Engineer: The target is a thermonuclease family protein from Bacillaceae: MFSLLDVNKFSVKVTDVIDGDTFVGDINIFPFNITLVNQHFRVFGVDTPERNEEGYHEATEFTAHHIEGKELTVKIIEKDAFGRWLTTVMLDENVTLNDLLLREGLAVNWSKGHGKAKKKVEV

The starting nanobody, numbered sequentially along its chain, is: EVQLLESGGGEVQPGGSLRLSCAASGFTVSDNRMSWYRQAPGKQREWVSTILRIGFPTYAESVKGRFTISRDNAKNTLYLQMSSLRAEDTAVYYCAKLKGPGGFGRGGDDYHYWGQGTLVTVKP

Predicted complex (target, then binder):
Amino acid sequence: MFSLLDVNKFSVKVTDVIDGDTFVGDINIFPFNITLVNQHFRVFGVDTPERNEEGYHEATEFTAHHIEGKELTVKIIEKDAFGRWLTTVMLDENVTLNDLLLREGLAVNWSKGHGKAKKKVEV
Amino acid sequence: EVQLLESGGGEVQPGGSLRLSCAASGFTVSDNRMSWYRQAPGKQREWVSTILRIGFPTYAESVKGRFTISRDNAKNTLYLQMSSLRAEDTAVYYCAKLKGPGGFGRGGDDYHYWGQGTLVTVKP
């Protein structure tokens, strides 16, 4: 028997993709039939380029391709200082948007409390 | 050594088509994000298109629907198929690879490997 609630997993209808690591959507809290509308989400542990930085369009198009207009399961970790839900975005049972962004080189690692990973990857 | 050699440029009438090629050596094209950039006389170099490692293509708004980026992994070659060409597409076109494995370039020429370029001229 499944638990009625998986307290850290939620269904989200993605309504807008802001950039590679930021999106907007509505959280459905089933079975309570509660919807939190127009919530802001941050993809946990990654940092994608800002609008005026190289790679912004690639990362934004990639994220939108995978999530825009779709209903997805997210794992909510916490709310950040800017009011966004820090999330793991589930694309499949074993596949997250978080990992795909890193594997495709569209994002760098980011950790809370240490600022953004703005340093370029140089070789 | 990483080397990129563009070819396929030339003169074309408006509405015409060209296919640019970029022969790569010193690395595997399919293991890397690969891009096309262009630079018109007196203007800054601008991004045109990128193909991701998984083959996902992306395009600048000004060329979307007219240009197609692709690659042939057996020939280790990147392509840009250009259609419905306009005078504003006149530029030197450059093939580019990010400098370093898995890196994500942010500004400056030292974050990309560049070819020598191939000139595309769309006649008035």
């Amino acid at each position: 028997m499944f638990s009625l609630l998986d307290v850290n997993k939620f269904s989200v209808k993605v309504t807008d993709v802001i950039d590679g690591d930021t999106f907007v959507g509505d959280i459905n809290i089933f079975p309570f039939n509660i919807t939190l509308v127009n919530q802001h989400f941050r993809v946990f542990g990654v940092d994608t380029p800002e609008r005026n930085e190289e790679g912004y369009h690639e990362a934004t198009e990639f994220t939108a391709h995978h999530i825009e207009g779709k209903e997805l399961t997210v794992k909510i970790i916490e709310k950040d200082a800017f009011g966004r839900w820090l999330t793991t975005v589930m694309l499949d049972e074993n596949v997250t948007l978080n990992d795909l962004l890193l594997r495709e080189g569209l994002a760098v690692n980011w950790s809370k409390g240490h600022g953004k990973a703005k340093k370029k990857v140089e070789v | 050594e990483v080397q990129l050699l563009e070819s396929g440029g030339g003169e074309v009438q408006p509405g015409g088509s060209l296919r640019l090629s970029c022969a790569a050596s010193g690395f595997t094209v399919s293991d890397n994000r690969m891009s096309w950039y262009r630079q018109a006389p007196g203007k800054q170099r601008e991004w045109v298109s990128t193909i991701l490692r998984i083959g996902f293509p992306t395009y600048a708004e000004s060329v979307k629907g007219r240009f197609t980026i692709s690659r042939d992994n057996a020939k280790n070659t990147l392509y840009l198929q250009m259609s419905s060409l306009r005078a504003e597409d006149t530029a030197v076109y450059y093939c580019a690879k990010l400098k370093g494995p898995g890196g994500f370039g942010r500004g400056g020429d030292d974050y990309h490997y560049w070819g020598q370029g191939t000139l595309v001229t769309v006649k008035p």

Analyst: Every structure and effect on binding here is computed, not measured.

Engineer: What does H112Y do in the nanobody's CDR3?

Analyst: It ranks far lower than the starting design, which remains our template. His112 hydrogen-bonds to the target's Glu54. Tyrosine could donate such a bond too, but its longer reach may fit poorly here. The variant has no reliable pose to confirm that.

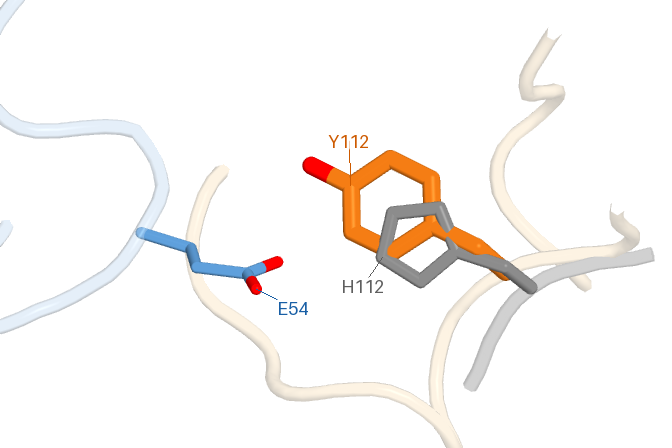
H112Y near target Glu54, with the old side chain in gray, the new one in orange and target residues in blue. These views use one predicted model apiece and draw its polar contacts as dashes; some don't hold up in repeat predictions, and the text doesn't count them.

Engineer: How about G103F/Y111N, in the same loop?

Analyst: The pair is predicted to bind more weakly. Neither original residue has a steady target contact, and the variant's placement is uncertain, so contacts don't explain the drop.

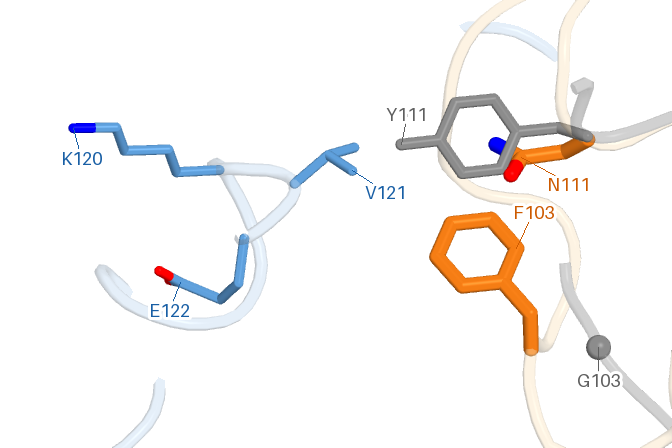
G103F/Y111N with target Lys120, Val121 and Glu122.

Engineer: And F104D/Y111N?

Analyst: That ranks far below the template. The binder's Phe104 rests against the target's Glu54, Gly55 and Leu106. No dependable pose emerges, but aspartate would replace a nonpolar ring with a negative charge near a glutamate. That is a plausible cost, though Y111N may contribute.

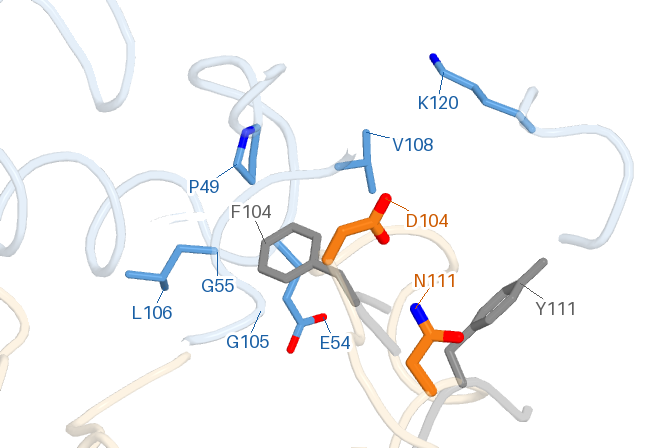
F104D/Y111N with target residues including Glu54, Gly55 and Leu106.

Engineer: What happens with G100N?

Analyst: Predicted binding is much weaker. The binder's Gly100 has no steady contact to lose, and the variant can't be placed with confidence. Perhaps CDR3 needs glycine's small size or backbone freedom here.

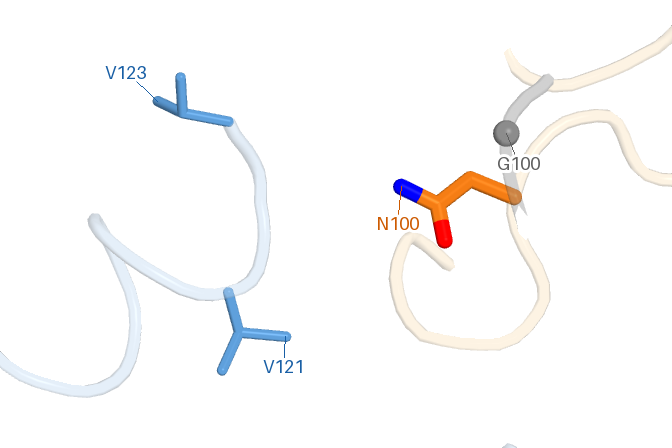
G100N with target Val121 and Val123.

Engineer: What about F104M on its own?

Analyst: It ranks lower. Methionine is still hydrophobic, but its flexible chain may not reproduce the flat face that phenylalanine offers the target's Glu54, Gly55 and Leu106. Its own contacts are unresolved.

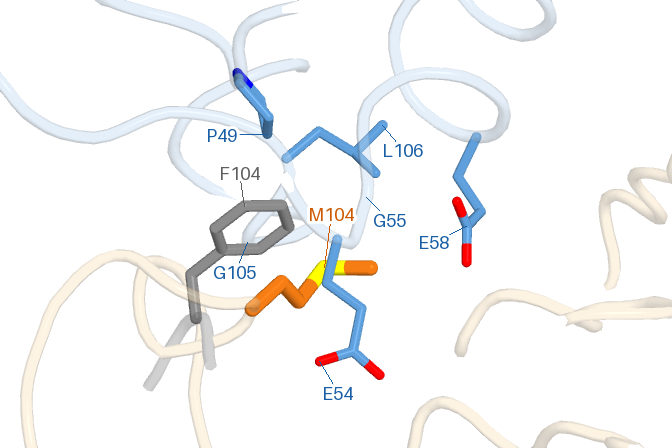
F104M with target residues including Glu54, Gly55 and Leu106.

Engineer: And combined with a CDR2 mutation, as L52M/F104M?

Analyst: This also ranks below the template. The binder's Leu52 lies against the target's Phe62 and Leu106, a nonpolar patch suited to leucine. The variant has no trustworthy pose, and since F104M lowers the ranking by itself, L52M can't be assigned the blame.

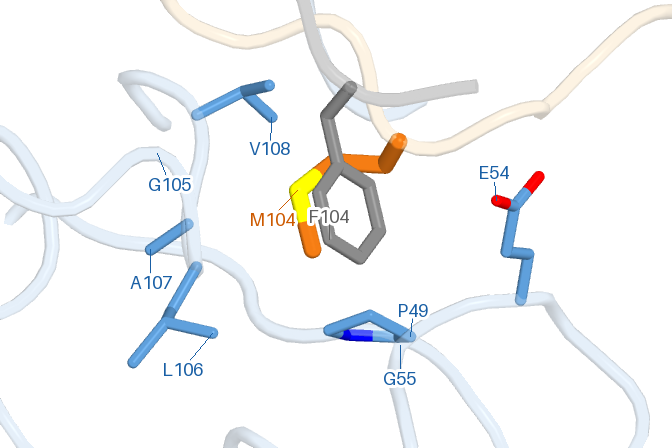
F104M in the L52M/F104M variant, with target residues including Pro49, Glu54 and Leu106.

Engineer: How does F104L/G105L fare?

Analyst: It is predicted to bind more weakly. The binder loses its Phe104 ring and gains bulk at Gly105, which only grazes the target's Glu54. Either change could disturb the loop, but where the leucines settle is unclear.

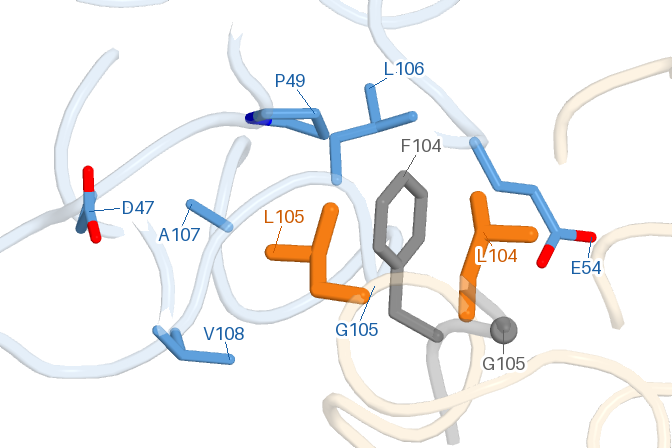
F104L/G105L with target residues including Asp47, Glu54 and Leu106.

Engineer: What does T50E do in CDR2?

Analyst: The ranking falls sharply. The binder's Thr50 sits against the target's Glu58 and hydrogen-bonds to it. Glutamate removes the hydroxyl donor and would bring two negative charges together. Repulsion is a likely reason, although the new arrangement is uncertain.

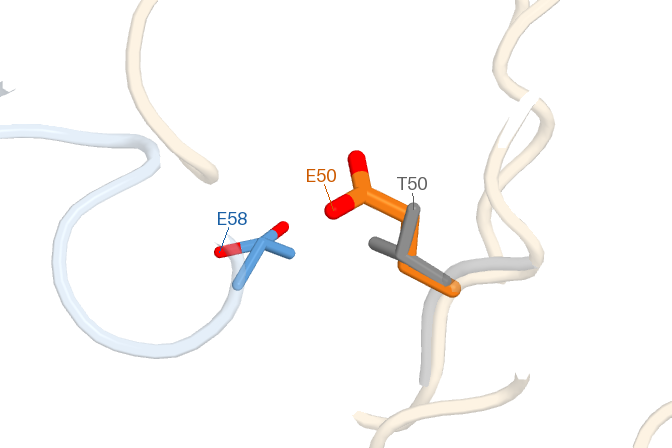
T50E laid onto the template's pose, with target Glu58.

Engineer: And I54S, also in CDR2?

Analyst: This variant is predicted to bind more tightly and becomes the template. Ile54 packs against the target's Phe62 and Glu104, whereas serine hydrogen-bonds to that glutamate. The backbone of the binder's Tyr59 also gains a hydrogen bond to target Glu61. A small hydroxyl seems to suit the neighboring carboxylate better than a hydrocarbon does.

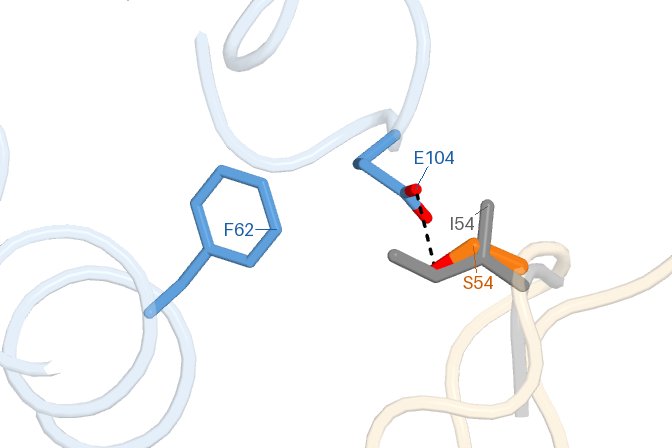
I54S with target Phe62 and Glu104.

Engineer: With Ser54 in place, what does L98Y do in CDR3?

Analyst: It ranks far lower. Leu98 has no steady contact, while tyrosine reaches the target's Glu54 and the pose shifts. The binder's Leu52 trades target Phe62 for Glu58, its Trp47 loses a hydrogen bond to target Glu58, and its Arg33 stops packing against target Gly105. The new contact appears to come at the expense of better ones.

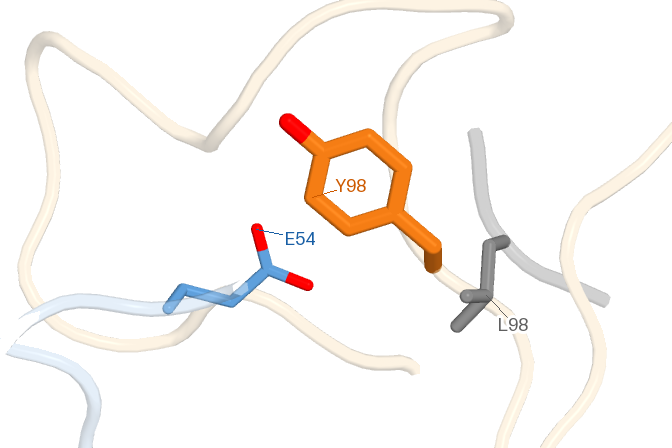
L98Y with target Glu54.

Engineer: What about G100P/G105D?

Analyst: Weaker binding is predicted. Neither CDR3 position holds a steady contact before or after. The pose shifts and the binder's Ser54 adds a backbone hydrogen bond to target Glu104, so the contacts don't account for the decline. Replacing two glycines may restrict the loop.

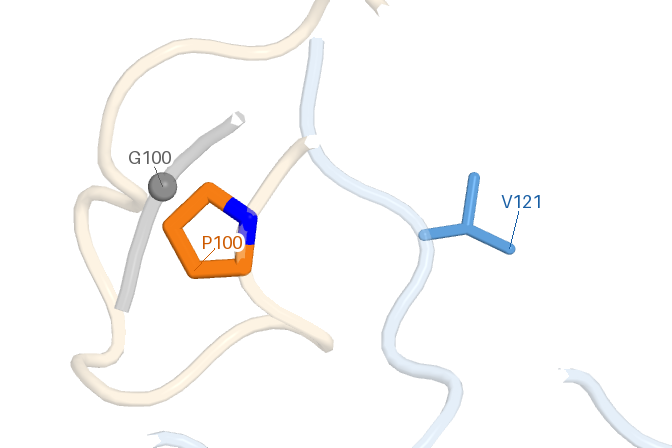
G100P in the G100P/G105D variant, with target Val121.

Engineer: How does R33T in CDR1 compare?

Analyst: It ranks lower than the template. Arg33 lies against the target's Gly105 and hydrogen-bonds to its backbone. Threonine, probably too short for that, meets target Glu58 instead in a shifted pose. Hydrogen bonds from the binder's Tyr37 to target Glu54 and from its Tyr59 backbone to target Glu61 also disappear.

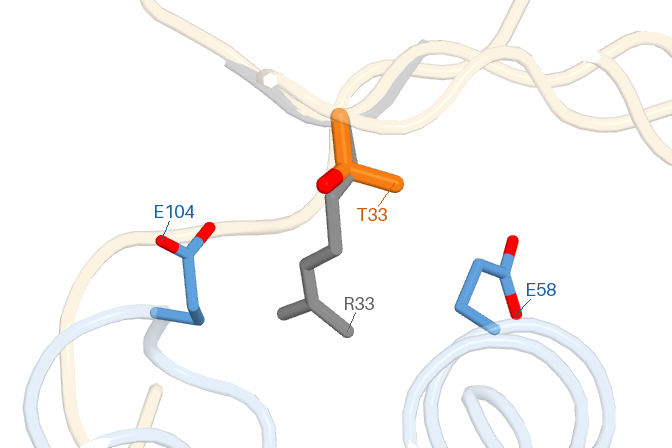
R33T with target Glu58 and Glu104, the old binder laid onto the new pose.

Engineer: And P101T/G108E in CDR3?

Analyst: That pair is predicted to bind much more weakly. Pro101 only brushes the target's Gly105, Gly108 has no steady contact, and neither replacement makes one. Elsewhere, the binder's Arg53 loses a backbone hydrogen bond to target Glu104, and its Phe56 loses packing with target Glu61. The effect looks indirect and can't be pinned on either mutation.

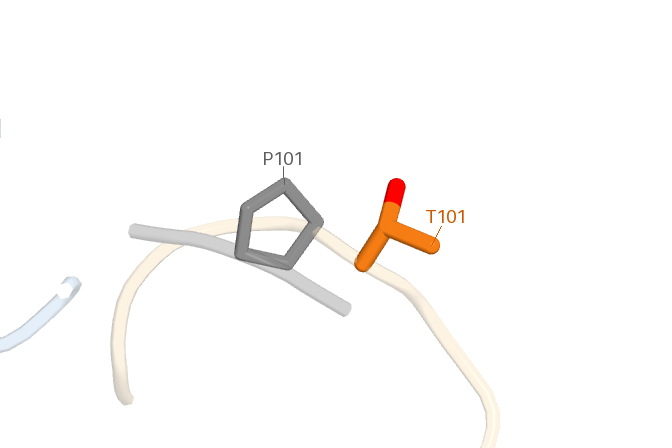
P101T in the P101T/G108E variant, the old binder laid onto the new pose.

Engineer: What does G100K give?

Analyst: A far lower ranking. Gly100 has no steady contact and the lysine variant has no reliable pose, so contacts offer no explanation. Every variant replacing this binder glycine ranks lower, which suggests a role in loop shape.

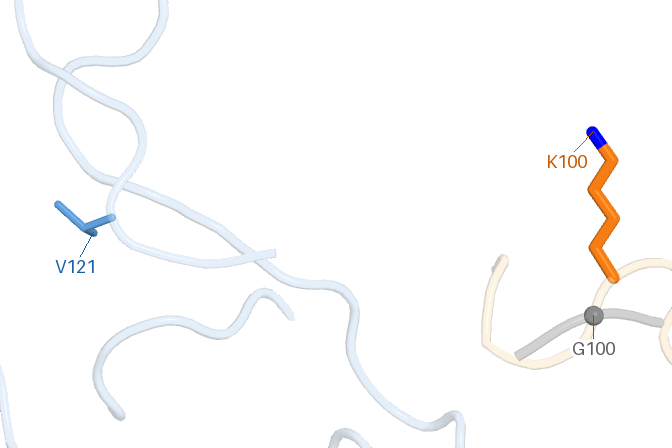
G100K with target Val121.

Engineer: What about R53P/H112Y, spanning CDR2 and CDR3?

Analyst: It ranks higher, and both mutations join the template. Arg53 hydrogen-bonds to the backbone of target Arg103 and, through its own backbone, to target Glu104. Proline packs against that glutamate instead. Tyr112 keeps histidine's hydrogen bond and packing with target Glu54. As the pose shifts, the binder's Ser54 gains a backbone hydrogen bond to target Glu104, while its Arg33 loses packing with target Gly105 and its Tyr59 loses the bond to target Glu61. H112Y alone ranks far lower in the starting design, so context seems to matter, but no variant isolates R53P.

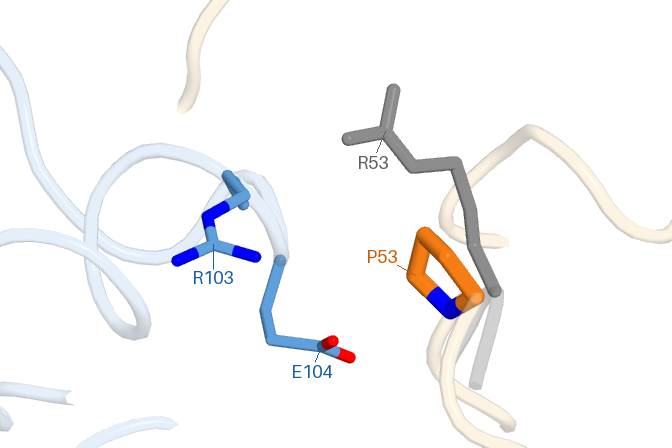
R53P in the R53P/H112Y variant, with target Arg103 and Glu104.

Engineer: From there, what does Y112V do?

Analyst: It is predicted to bind more weakly. Valine, short and without a donor, loses tyrosine's hydrogen bond and packing with target Glu54. In the shifted pose, the binder's Arg33 gives up its bond to the target's Gly105 backbone for a salt bridge with Glu54, and its Arg106 pairs with target Asp47 and Glu53. These salt bridges apparently don't compensate.

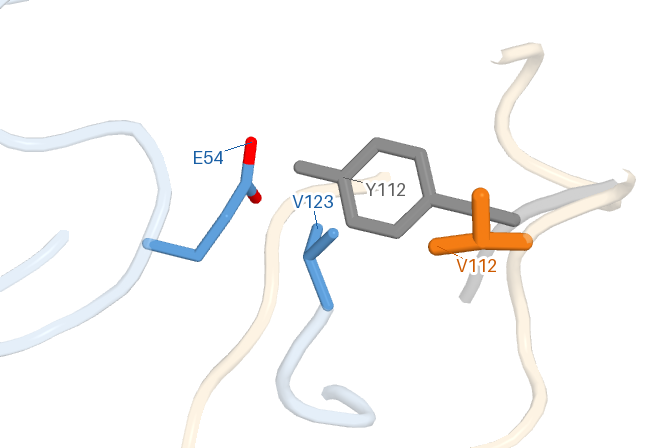
Y112V with target Glu54 and Val123.

Engineer: And F56V/G107N?

Analyst: It ranks far below the template. Phe56 in CDR2 spans Glu61, Phe62 and His65 on a target helix, a surface valine is probably too small to cover. Gly107 in CDR3 only skims target Glu54. The new pose is uncertain, and either mutation could contribute.

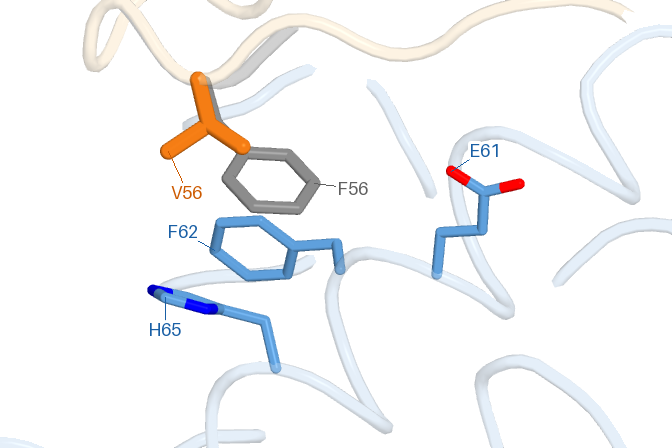
F56V in the F56V/G107N variant, laid onto the template's pose, with target Glu61, Phe62 and His65.

Engineer: How does S54D fare?

Analyst: Much weaker binding is predicted. The binder's Ser54 hydrogen-bonds to target Glu104 through both side chain and backbone. Aspartate lacks the hydroxyl and would probably repel that glutamate, though there is no dependable pose to show it.

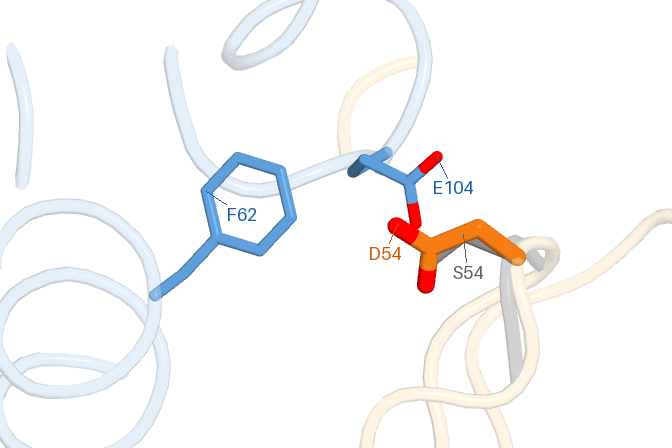
S54D laid onto the template's pose, with target Phe62 and Glu104.

Engineer: Which design is best overall?

Analyst: The one carrying R53P/I54S/H112Y, which ranks far above the start and has a confidently predicted interface: EVQLLESGGGEVQPGGSLRLSCAASGFTVSDNRMSWYRQAPGKQREWVSTILPSGFPTYAESVKGRFTISRDNAKNTLYLQMSSLRAEDTAVYYCAKLKGPGGFGRGGDDYYYWGQGTLVTVKP

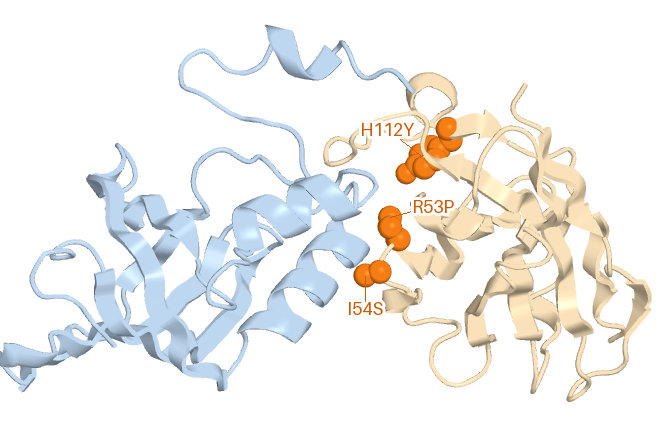
The final complex, with the target pale blue, the binder pale orange and the side chains changed by R53P/I54S/H112Y as orange spheres.

Engineer: What does this target want from a binder?

Analyst: The predictions favor hydrogen-bond donors facing its glutamates. The binder's Tyr37 and Tyr112 serve target Glu54, its Trp47 and Thr50 serve Glu58, and its small Ser54 serves Glu104. The binder's Lys64 adds a salt bridge to target Glu61, and its long Arg33 reaches the target's Gly105 backbone.

They also favor nonpolar packing alongside those bonds: binder Leu52 against target Phe62 and Leu106, Pro53 against target Glu104, and an aromatic Phe56 across the helix. The binder's Phe104 is best kept too, although in the final model it lies against target Asp47, Val108 and Lys118, away from its starting partners.

The predictions disfavor acidic residues at binder positions 50 and 54, a bulky tyrosine at 98, and short side chains at 33 and 112. They also argue for leaving the binder's Gly100 alone, since a residue can matter without steadily touching the target.